The target was acyl-ACP:UDP-N-acetylglucosamine O-acyltransferase from Enterobacteriaceae.

Target sequence: MTKVGSDNLLMINAHVAHDCTVGNRCILANNATLAGHVSVDDFAIIGGMTAVHQFCIIGAHVMVGGCSGVAQDVPPVCDCAG

Starting antibody Fv, with its heavy chain (HC) and light chain (LC) each numbered sequentially: VH: QVQLVQSGAEVKKPGSSVKVSCKASGGTISNYLISWVRQAPGQGLEWMGGIIKAFVVENYAQKFQGRVTITADESTSTAYMELSSLRSEDTAVYYCARQRIRGGYITEDVVWGQGTMVTVSS VL: QSVLTQPPSVSGAPGQRVTISCTGGNSLSDGYDYLHWYQQLPGAAPKLLIYGGNKRASGVPDRFSGSQSGTSASLAITGLQADDEADYYCQSFIYSFLRAFFGGGTQLTVL

Co-folded model of the target and the binder:
């Protein structure tokens, strides 16, 4: 079951596959694609044209550049101002 | 340190378009939010839109959707704002600003361009 | 669309304290958007004073302070000086990272 939180921006053709979890205040930019069983924690940005491999966990506040391929978990980033 | 240098003043006729440039000198624009903000004479600041080139992300204020296009060229460290179908109400100073965004909000790392006067008159 | 409301003008004598309010920020499921403050001197580009609701930008004197409670914020200026005469804007940076709104601005006059 896919669950998508609140206050997210899902831009044109962003795709969230089955059994994903997307937190709050995330950005999935144009054509960003999450494969199955992907977790994206709060405040993360998935850049445009970026694909996230199945079962990956994208930690909170992570900013993934555009036109990327994510094949491993990305640990969370500090949420301090700045 | 980094400076944002904008293109010169322009005088335009109604119905035409204007394209303002914003070049980062001594720094980069790729991982930053580049915002465009305008200010009509005697009026307040009005956010128009922004781009983060490295993340292939852009968004615009609803008022300008369909008339404004913001782009960036990483190789020249230059951002552009193009406003079409100009009207006299578009007469304003147009600013660019480079901002670092972290954790969902603006940090103190903010630099403004000097502004570009665009006058729309027949 | 967010509408940030500021008083159009405030005034104070040298040495006094003034406050400028900003209301109408965004409430979110897990908090609220931070409000930021800019100073604009005549003929100049805006300058960041306060970011993240209450943090002073580098080089800003501590007589400038910001506070935020929920979707409302206040800029306080103590020890007013003639050089503080300027326009002041609050700004929300909307939770989507690329959407911002400015308040209508407040003209501060030092009498």
């Amino acid at each position: 079951m896919t669950k998508v939180g609140s206050d997210n921006l899902l831009m044109i053709n962003a795709h969230v596959a089955h059994d994903c979890t997307v937190g709050n205040r995330c950005i999935l930019a144009n054509n960003a694609t999450l494969a199955g069983h992907v977790s994206v924690d709060d405040f993360a940005i998935i850049g445009g044209m970026t694909a996230v491999h199945q079962f990956c966990i994208i930690g909170a506040h992570v900013m993934v550049g555009g036109c990327s391929g994510v094949a491993q978990d990305v640990p969370p980033v500090c949420d301090c101002a700045g | 340190q980094v400076q944002l240098v904008q293109s010169g003043a322009e005088v335009k006729k109604p119905g035409s378009s204007v394209k303002v440039s914003c070049k980062a000198s001594g720094g980069t624009i790729s991982n930053y939010l580049i915002s465009w903000v305008r200010q009509a004479p005697g009026q307040g600041l009005e956010w128009m839109g922004g781009i983060i080139k490295a993340f292939v992300v852009e968004n615009y204020a609803q008022k300008f959707q369909g008339r404004v296009t913001i782009t960036a060229d990483e190789s020249t460290s230059t951002a552009y704002m193009e406003l079409s179908s100009l009207r006299s109400e578009d007469t304003a100073v147009y600013y660019c600003a480079r901002q670092r965004i972290r954790g969902g909000y603006i940090t103190e790392d903010v630099v403004w361009g000097q502004g570009t006067m665009v006058t729309v008159s027949s | 669309q967010s509408v940030l409301t500021q008083p159009p003008s405030v005034s104070g004598a040298p040495g006094q304290r003034v406050t400028i309010s900003c209301t109408g920020g965004n409430s979110l499921s897990d908090g609220y958007d931070y409000l930021h403050w800019y100073q604009q001197l005549p003929g100049a580009a805006p300058k960041l004073l306060i970011y993240g609701g209450n943090k002073r930008a580098s080089g800003v004197p501590d007589r400038f302070s910001g506070s935020q409670s929920g979707t409302s914020a206040s800029l306080a200026i103590t020890g007013l000086q003639a050089d503080d005469e300027a326009d002041y804007y609050c700004q929300s940076f909307i939770y989507s990272f690329l959407r911002a709104f400015f308040g209508g601005g407040t003209q501060l006059t030092v009498l």

All structures here were predicted, and every binding outcome was computed from them rather than measured.

The variant combining HC F55Q with LC Y95F/S96W gave a gain in predicted affinity over the starting design, which could not be placed reliably on the target. HC Q55, in CDR-H2, lay against target I45, G47 and M63 and formed a backbone hydrogen bond with G48. In CDR-L3, LC F95 met the hydrophobic target residues I27, F43 and I45, while LC W96 covered target D7, R25 and F43. Burying these rings probably helped, though no mutation was tested alone. This became the running best.

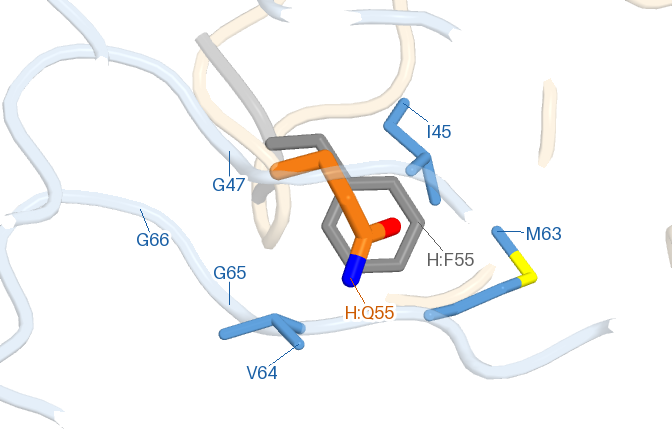
HC F55Q near target I45, G47 and M63, with the old side chain gray, the new one orange and target residues blue. In every panel, a dashed line is a polar contact in that particular model; some don't hold up in repeat predictions, and the text doesn't count them.

Binding was next assessed for HC R102D with LC D30T/Y32L, and was predicted to be far weaker than for the running best. No dependable complex emerged. In CDR-L1, LC D30 had formed a salt bridge with target R25, despite the like charge of target D7 nearby, and LC Y32 had rested on target R25 and F43. HC R102 had only grazed the target, so losing the light-chain charge pair and ring was a plausible cause.

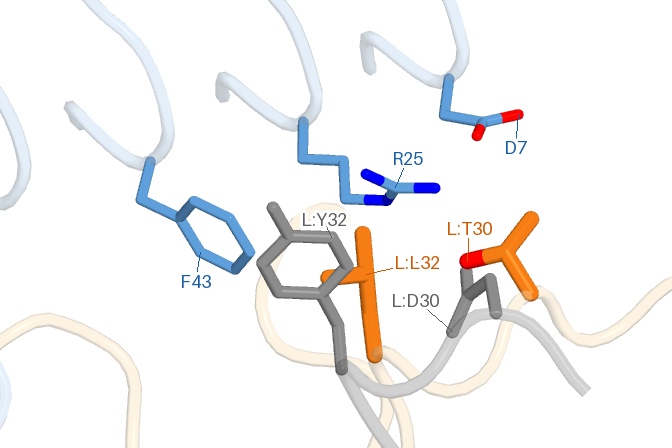
LC D30T/Y32L, laid onto the earlier design's pose, near target D7, R25 and F43.

Of the running best and the variant HC G103R with LC Y34K, the better predicted binder was the variant, by a wide margin. HC G103, in CDR-H3, had offered only a backbone hydrogen bond to target H61. The arginine stretched along target H61, V77, C78 and D79, hydrogen-bonding to the V77 backbone and forming a salt bridge with D79. HC R102 also gained a hydrogen bond to the target C78 backbone, while LC Y32 left target R25. LC position 34 made no lasting contact before or after, so the arginine was the likelier source of the gain. Both mutations were carried forward.

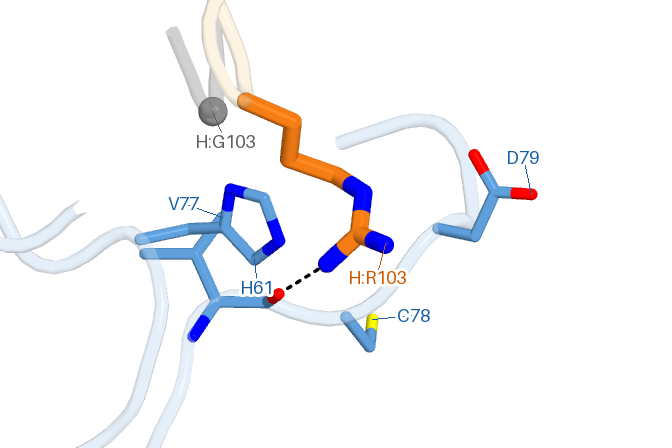
HC G103R with target H61, V77, C78 and D79.

When HC A54Y/R103D was modeled, the complex was greatly destabilized. Its binding geometry became uncertain. Aspartate at HC 103 replaced the partner of target D79 with a short side chain of like charge. HC A54 had shared a backbone hydrogen bond with target G66, a close approach that may have left little room for tyrosine.

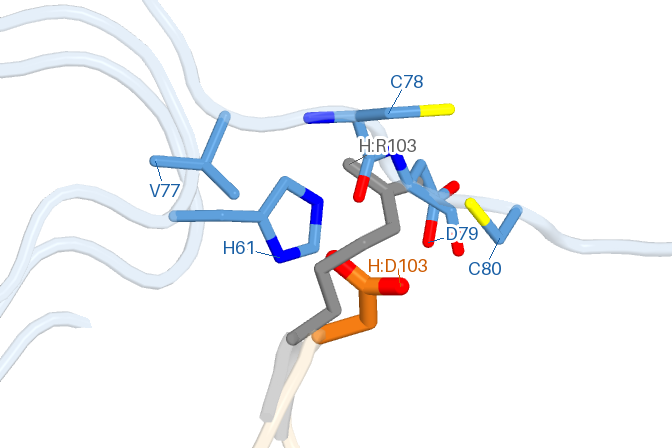
HC R103D near target H61, V77, C78 and D79.

The variant HC Q55Y with LC Y32G was expected to bind much more weakly than the running best. The tyrosine kept the glutamine's contacts with target I45, M63 and V64 and its backbone bond to G48, and also reached G65. LC G32, however, gave up the contacts that LC Y32 had made with target F43 and H61. That was the visible loss, although a cost from the bulkier HC Y55 could not be excluded.

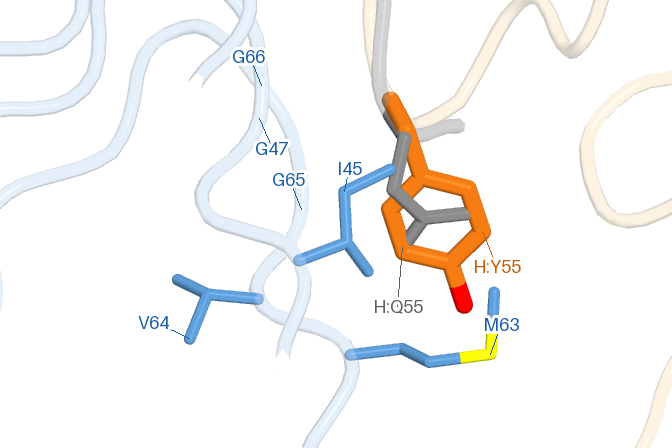
HC Q55Y beside target I45, M63, V64 and G65.

Predicted binding under HC Q55F with LC L98S was severely impaired. The model no longer settled on a binding mode. LC L98 had only brushed target I27, whereas HC Q55 had been closely engaged, and phenylalanine there had also accompanied the unplaced starting design. This suggested that a slim, polar side chain suited the site better than a ring.

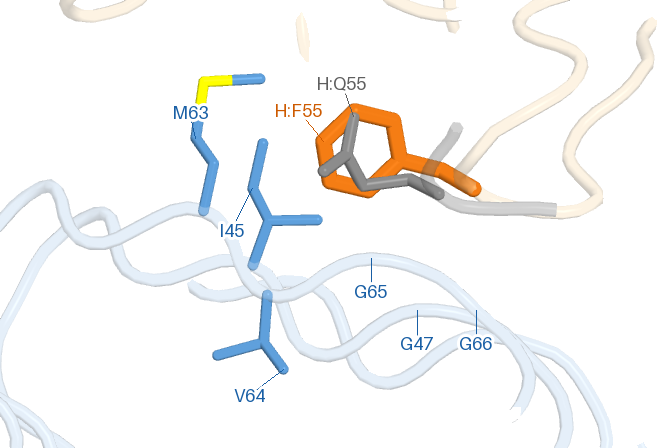
HC Q55F beside target I45, M63 and V64.

HC R102V/R103W with LC F95L brought a large loss of predicted affinity. The antibody could not be positioned with any certainty. Neither new HC residue could pair with target D79 or readily replace the arginines' hydrogen bonds to the target backbone. Leucine at LC 95 stayed hydrophobic but offered no flat face to target I27, F43 and I45.

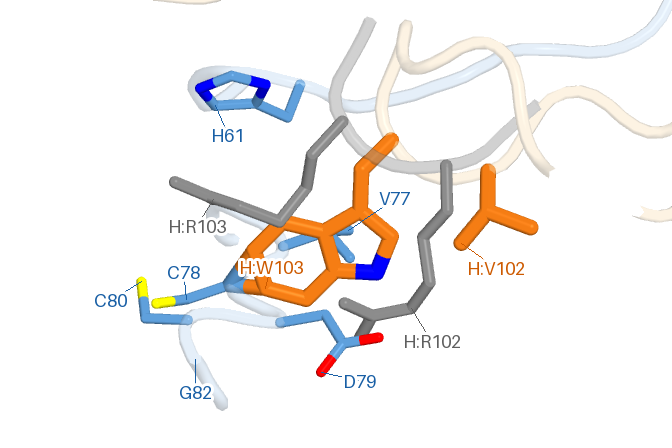
HC R102V/R103W near target H61, V77, C78 and D79.

Assessed against the target, HC N59L with LC F95Y was predicted to bind far less strongly than the running best. No reliable arrangement was found. HC N59 had made only glancing contact with target L9, and LC Y95 merely added a hydroxyl to a ring in a hydrophobic patch. Burying that hydroxyl may have been costly, but the contacts did not explain so large a drop.

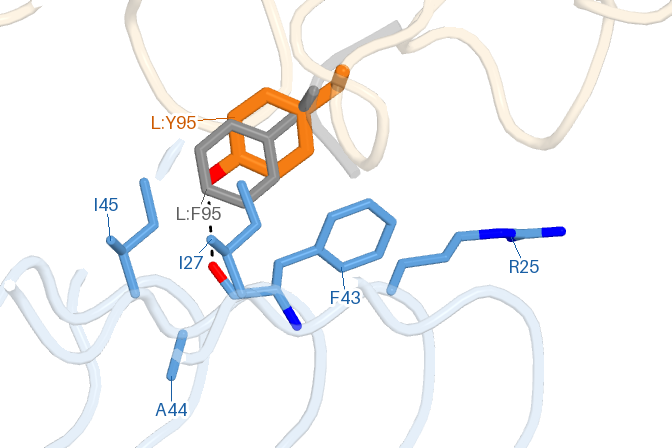
LC F95Y near target I27, F43 and I45.

Between the running best and HC R103N with LC F95M, the predictions strongly preferred the running best. The variant had no well-defined complex. Asparagine lacked the length and charge that had tied HC R103 to target D79, and flexible methionine was probably a poor substitute for the rigid LC F95 ring against target F43.

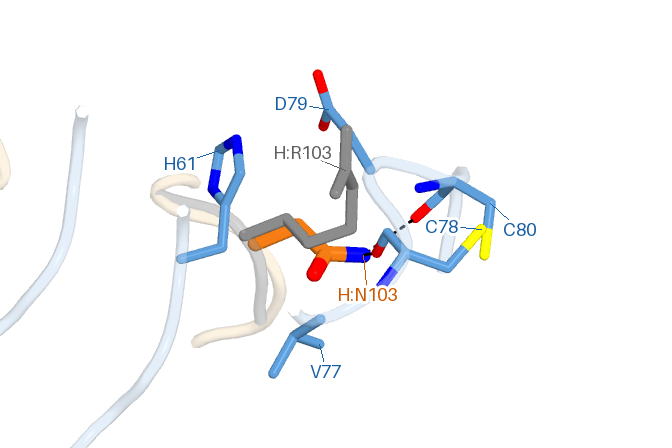
HC R103N near target H61, V77 and D79.

Modeling HC R102Y/R103K with LC Y32I destabilized the complex. Much of the interface survived: HC K103 kept the salt bridge with target D79, and HC Y102 kept the bond to the target C78 backbone while adding contact with V77 and a hydrogen bond to D79. The lysine, though, lost target C78 and the hydrogen bond to the V77 backbone, and LC I32 touched target F43 but no longer H61. Positive charge at HC 103 seemed to preserve part of what arginine supplied.

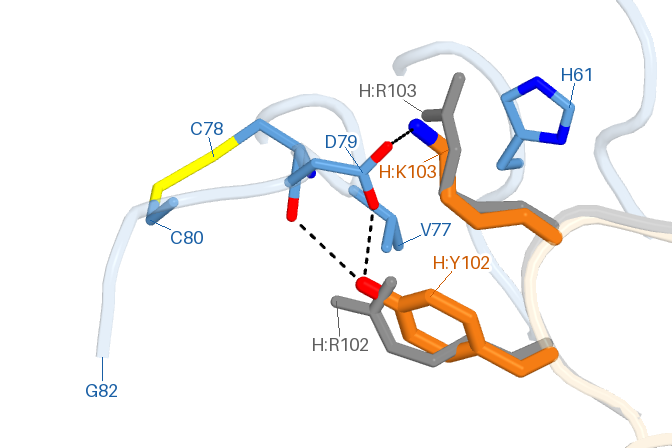
HC R102Y/R103K with target H61, V77, C78 and D79.

HC Q55Y with LC W96G was expected to show far weaker binding than the running best. HC Y55 again kept the glutamine's contacts. LC G96 formed a backbone hydrogen bond with target L9 but surrendered the tryptophan's coverage of D7, R25 and F43. Around it, HC Y105 reached target F43, LC L28 reached target R25, HC V56 left target G66, and the bond to the target C78 backbone passed from HC R102 to HC R103. These adjustments apparently could not make up for the missing indole, though HC Y55 may have shared the blame.

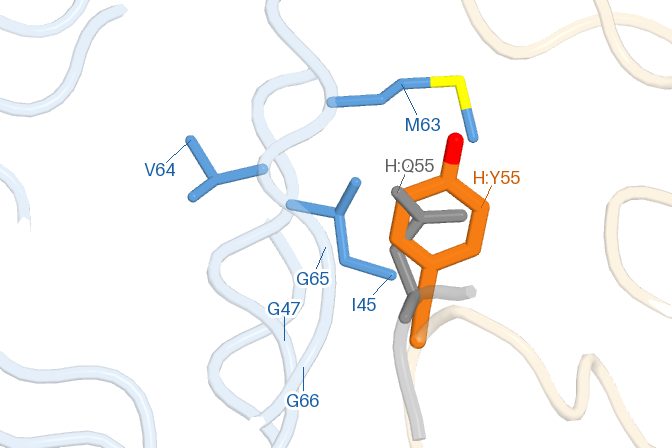
HC Q55Y near target I45, G47, M63 and G65.

Under HC I101M/R102V/R103E, computed binding was heavily impaired. The placement on the target became unreliable. HC I101 had been marginal, just reaching target M63, but the other mutations removed both arginines that had bonded to the target V77 to D79 stretch. Glutamate, like aspartate before it, would be expected to repel target D79.

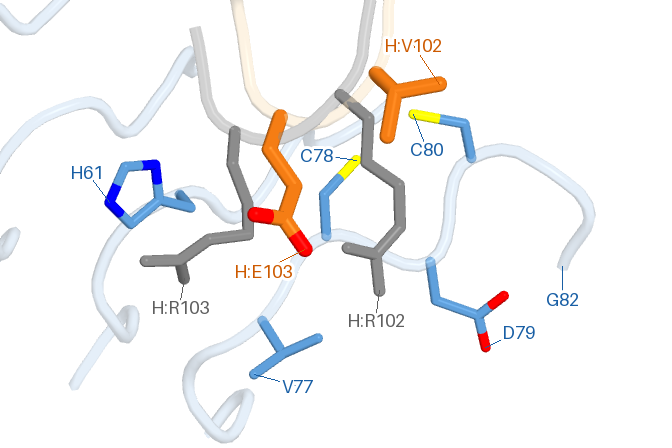
HC R102V/R103E near target V77, C78 and D79.

LC F95Y/F97N led to a loss of predicted affinity. LC Y95 stayed against target F43 and I45 and gained a hydrogen bond to the F43 backbone, but lost I27. LC position 97 only skimmed target L9 with either residue. The new bond may not have repaid the lost hydrophobic contact. Since tyrosine was compatible with a defined complex here, HC N59L had probably contributed to the earlier, steeper drop.

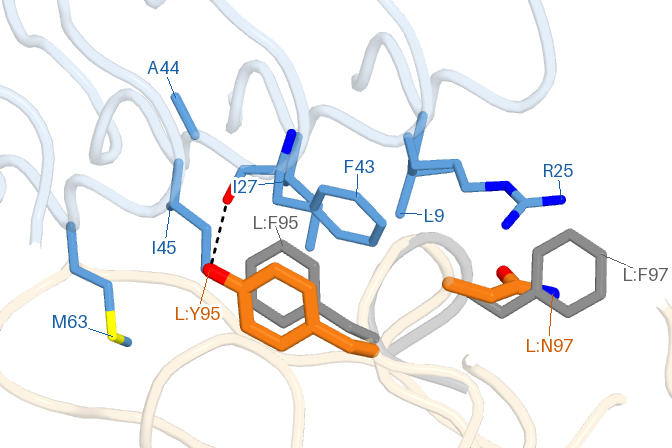
LC F95Y/F97N with target L9, I27, F43 and I45.

The variant HC V56A/R103W with LC W96F was predicted to bind much less strongly than the running best. It yielded no trustworthy complex. Alanine shortened the HC V56 side chain that had rested on target G48 and G66, tryptophan again removed the salt bridge with target D79, and LC F96 offered a smaller ring to target D7, R25 and F43. These costs could not be separated.

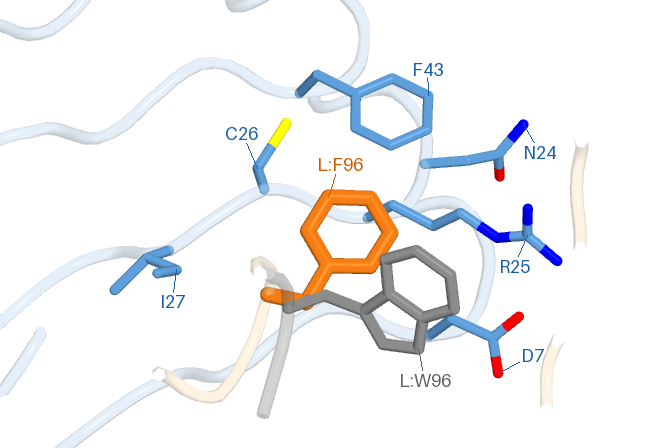
LC W96F, laid onto the earlier design's pose, near target D7, R25 and F43.

Of the running best and HC R103T with LC F95T, the running best was by far the better predicted binder. The variant's position was left unresolved. Short, polar threonine was unlikely either to reach target D79 from HC 103 or to cover target I27, F43 and I45 from LC 95.

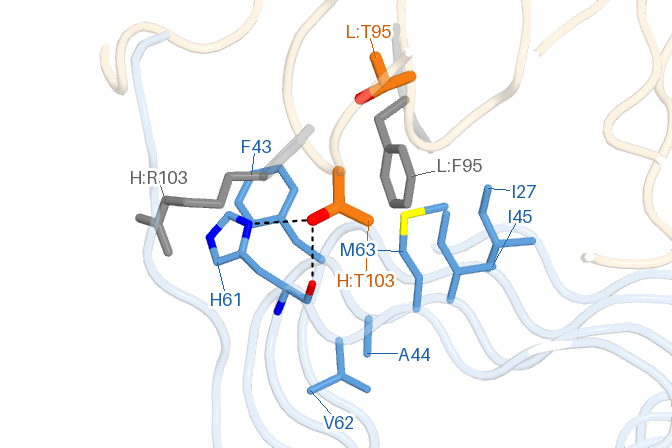
HC R103T and LC F95T near target I27, F43, I45 and H61.

When HC V56R with LC W96K was modeled, the complex was sharply destabilized. No consistent binding mode remained. Arginine put a long, charged side chain where valine had sat close to target G48 and G66. LC K96 might have paired with target D7, but it lacked a ring for F43 and brought like charge toward R25.

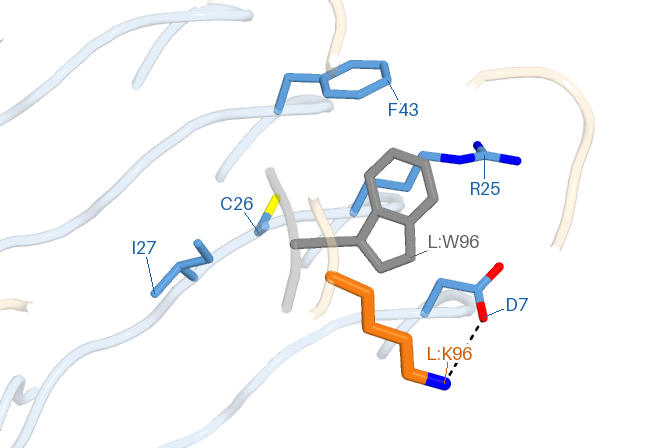
LC W96K near target D7, R25 and F43.

HC G104S with LC F97R was expected to show stronger binding than the running best. HC G104 had scarcely reached target H61, whereas serine hydrogen-bonded to it and also lay against target F43. LC R97 remained at the fringe near target L9, as the phenylalanine had. The small hydroxyl side chain was therefore the more likely contributor, and both mutations were kept in the new running best.

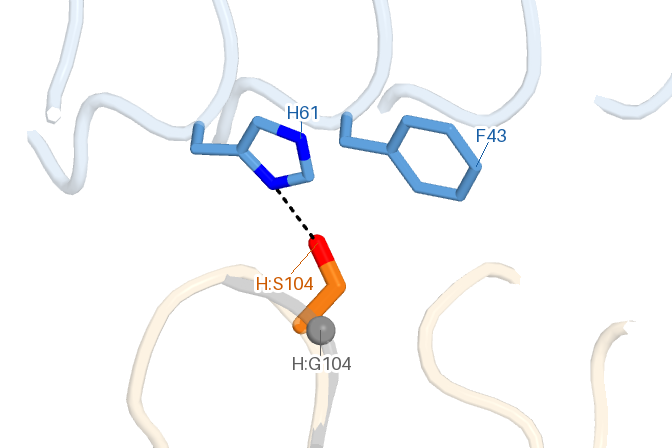
HC G104S with target F43 and H61.

Predicted binding under HC V56H/V110N with LC I94V was impaired. HC H56 kept target G66 but lost G48, while HC 110 and LC 94 stayed out of regular contact. HC Q55 gained target G47, and LC S29 and LC R97 gained hydrogen bonds to target R25 and the D7 backbone, respectively. However, HC S104 lost its bond to target H61 and LC Y32 left target F43, suggesting that the antibody had shifted unfavorably.

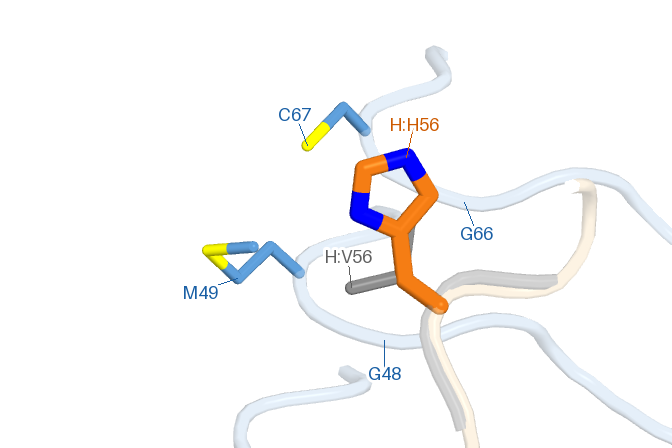
HC V56H near target G48 and G66.

The best design overall carried HC F55Q/G103R/G104S and LC Y34K/Y95F/S96W/F97R. It had a confidently modeled interface and was predicted to bind far better than the starting design.

Final sequence: VH: QVQLVQSGAEVKKPGSSVKVSCKASGGTISNYLISWVRQAPGQGLEWMGGIIKAQVVENYAQKFQGRVTITADESTSTAYMELSSLRSEDTAVYYCARQRIRRSYITEDVVWGQGTMVTVSS VL: QSVLTQPPSVSGAPGQRVTISCTGGNSLSDGYDKLHWYQQLPGAAPKLLIYGGNKRASGVPDRFSGSQSGTSASLAITGLQADDEADYYCQSFIFWRLRAFFGGGTQLTVL

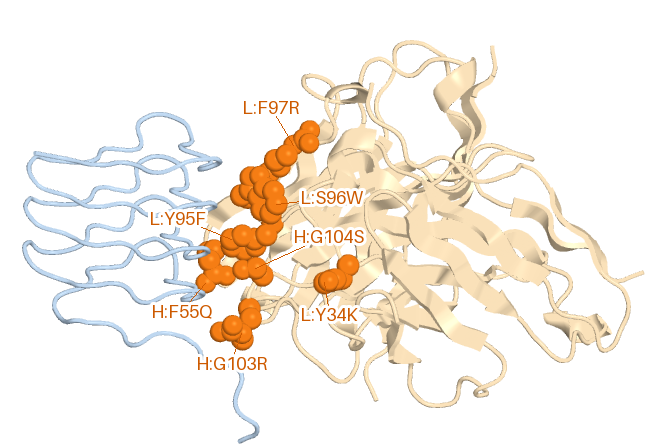
The whole final complex, with the target pale blue, the antibody pale orange and side chains that differ from the start as orange spheres.

The predictions favored aromatic cover around target F43: phenylalanine at LC 95 against target I27, F43 and I45, tryptophan at LC 96 across target D7, R25 and F43, and tyrosine at LC 32, with LC D30 pairing with target R25. In CDR-H3 they favored arginine at HC 103 for target D79 and the V77 backbone, arginine at HC 102 for the target C78 backbone, and serine at HC 104 for target H61. In CDR-H2 they favored close backbone pairing, with HC A54 bonded to target G66 and HC Q55 to target G48 and the M63 backbone. Compact valines at HC 56 and HC 57 completed the fit, against target G48 and G66 and target M11 and A29, respectively.

The predictions disfavored variants with acidic residues facing target D79, other replacements for HC R103, smaller side chains at LC 32, 95 or 96, a hydroxyl on LC F95, rings at HC 54 or 55, or larger or smaller residues at HC 56. Every variant combined mutations, so each of these preferences remained an inference.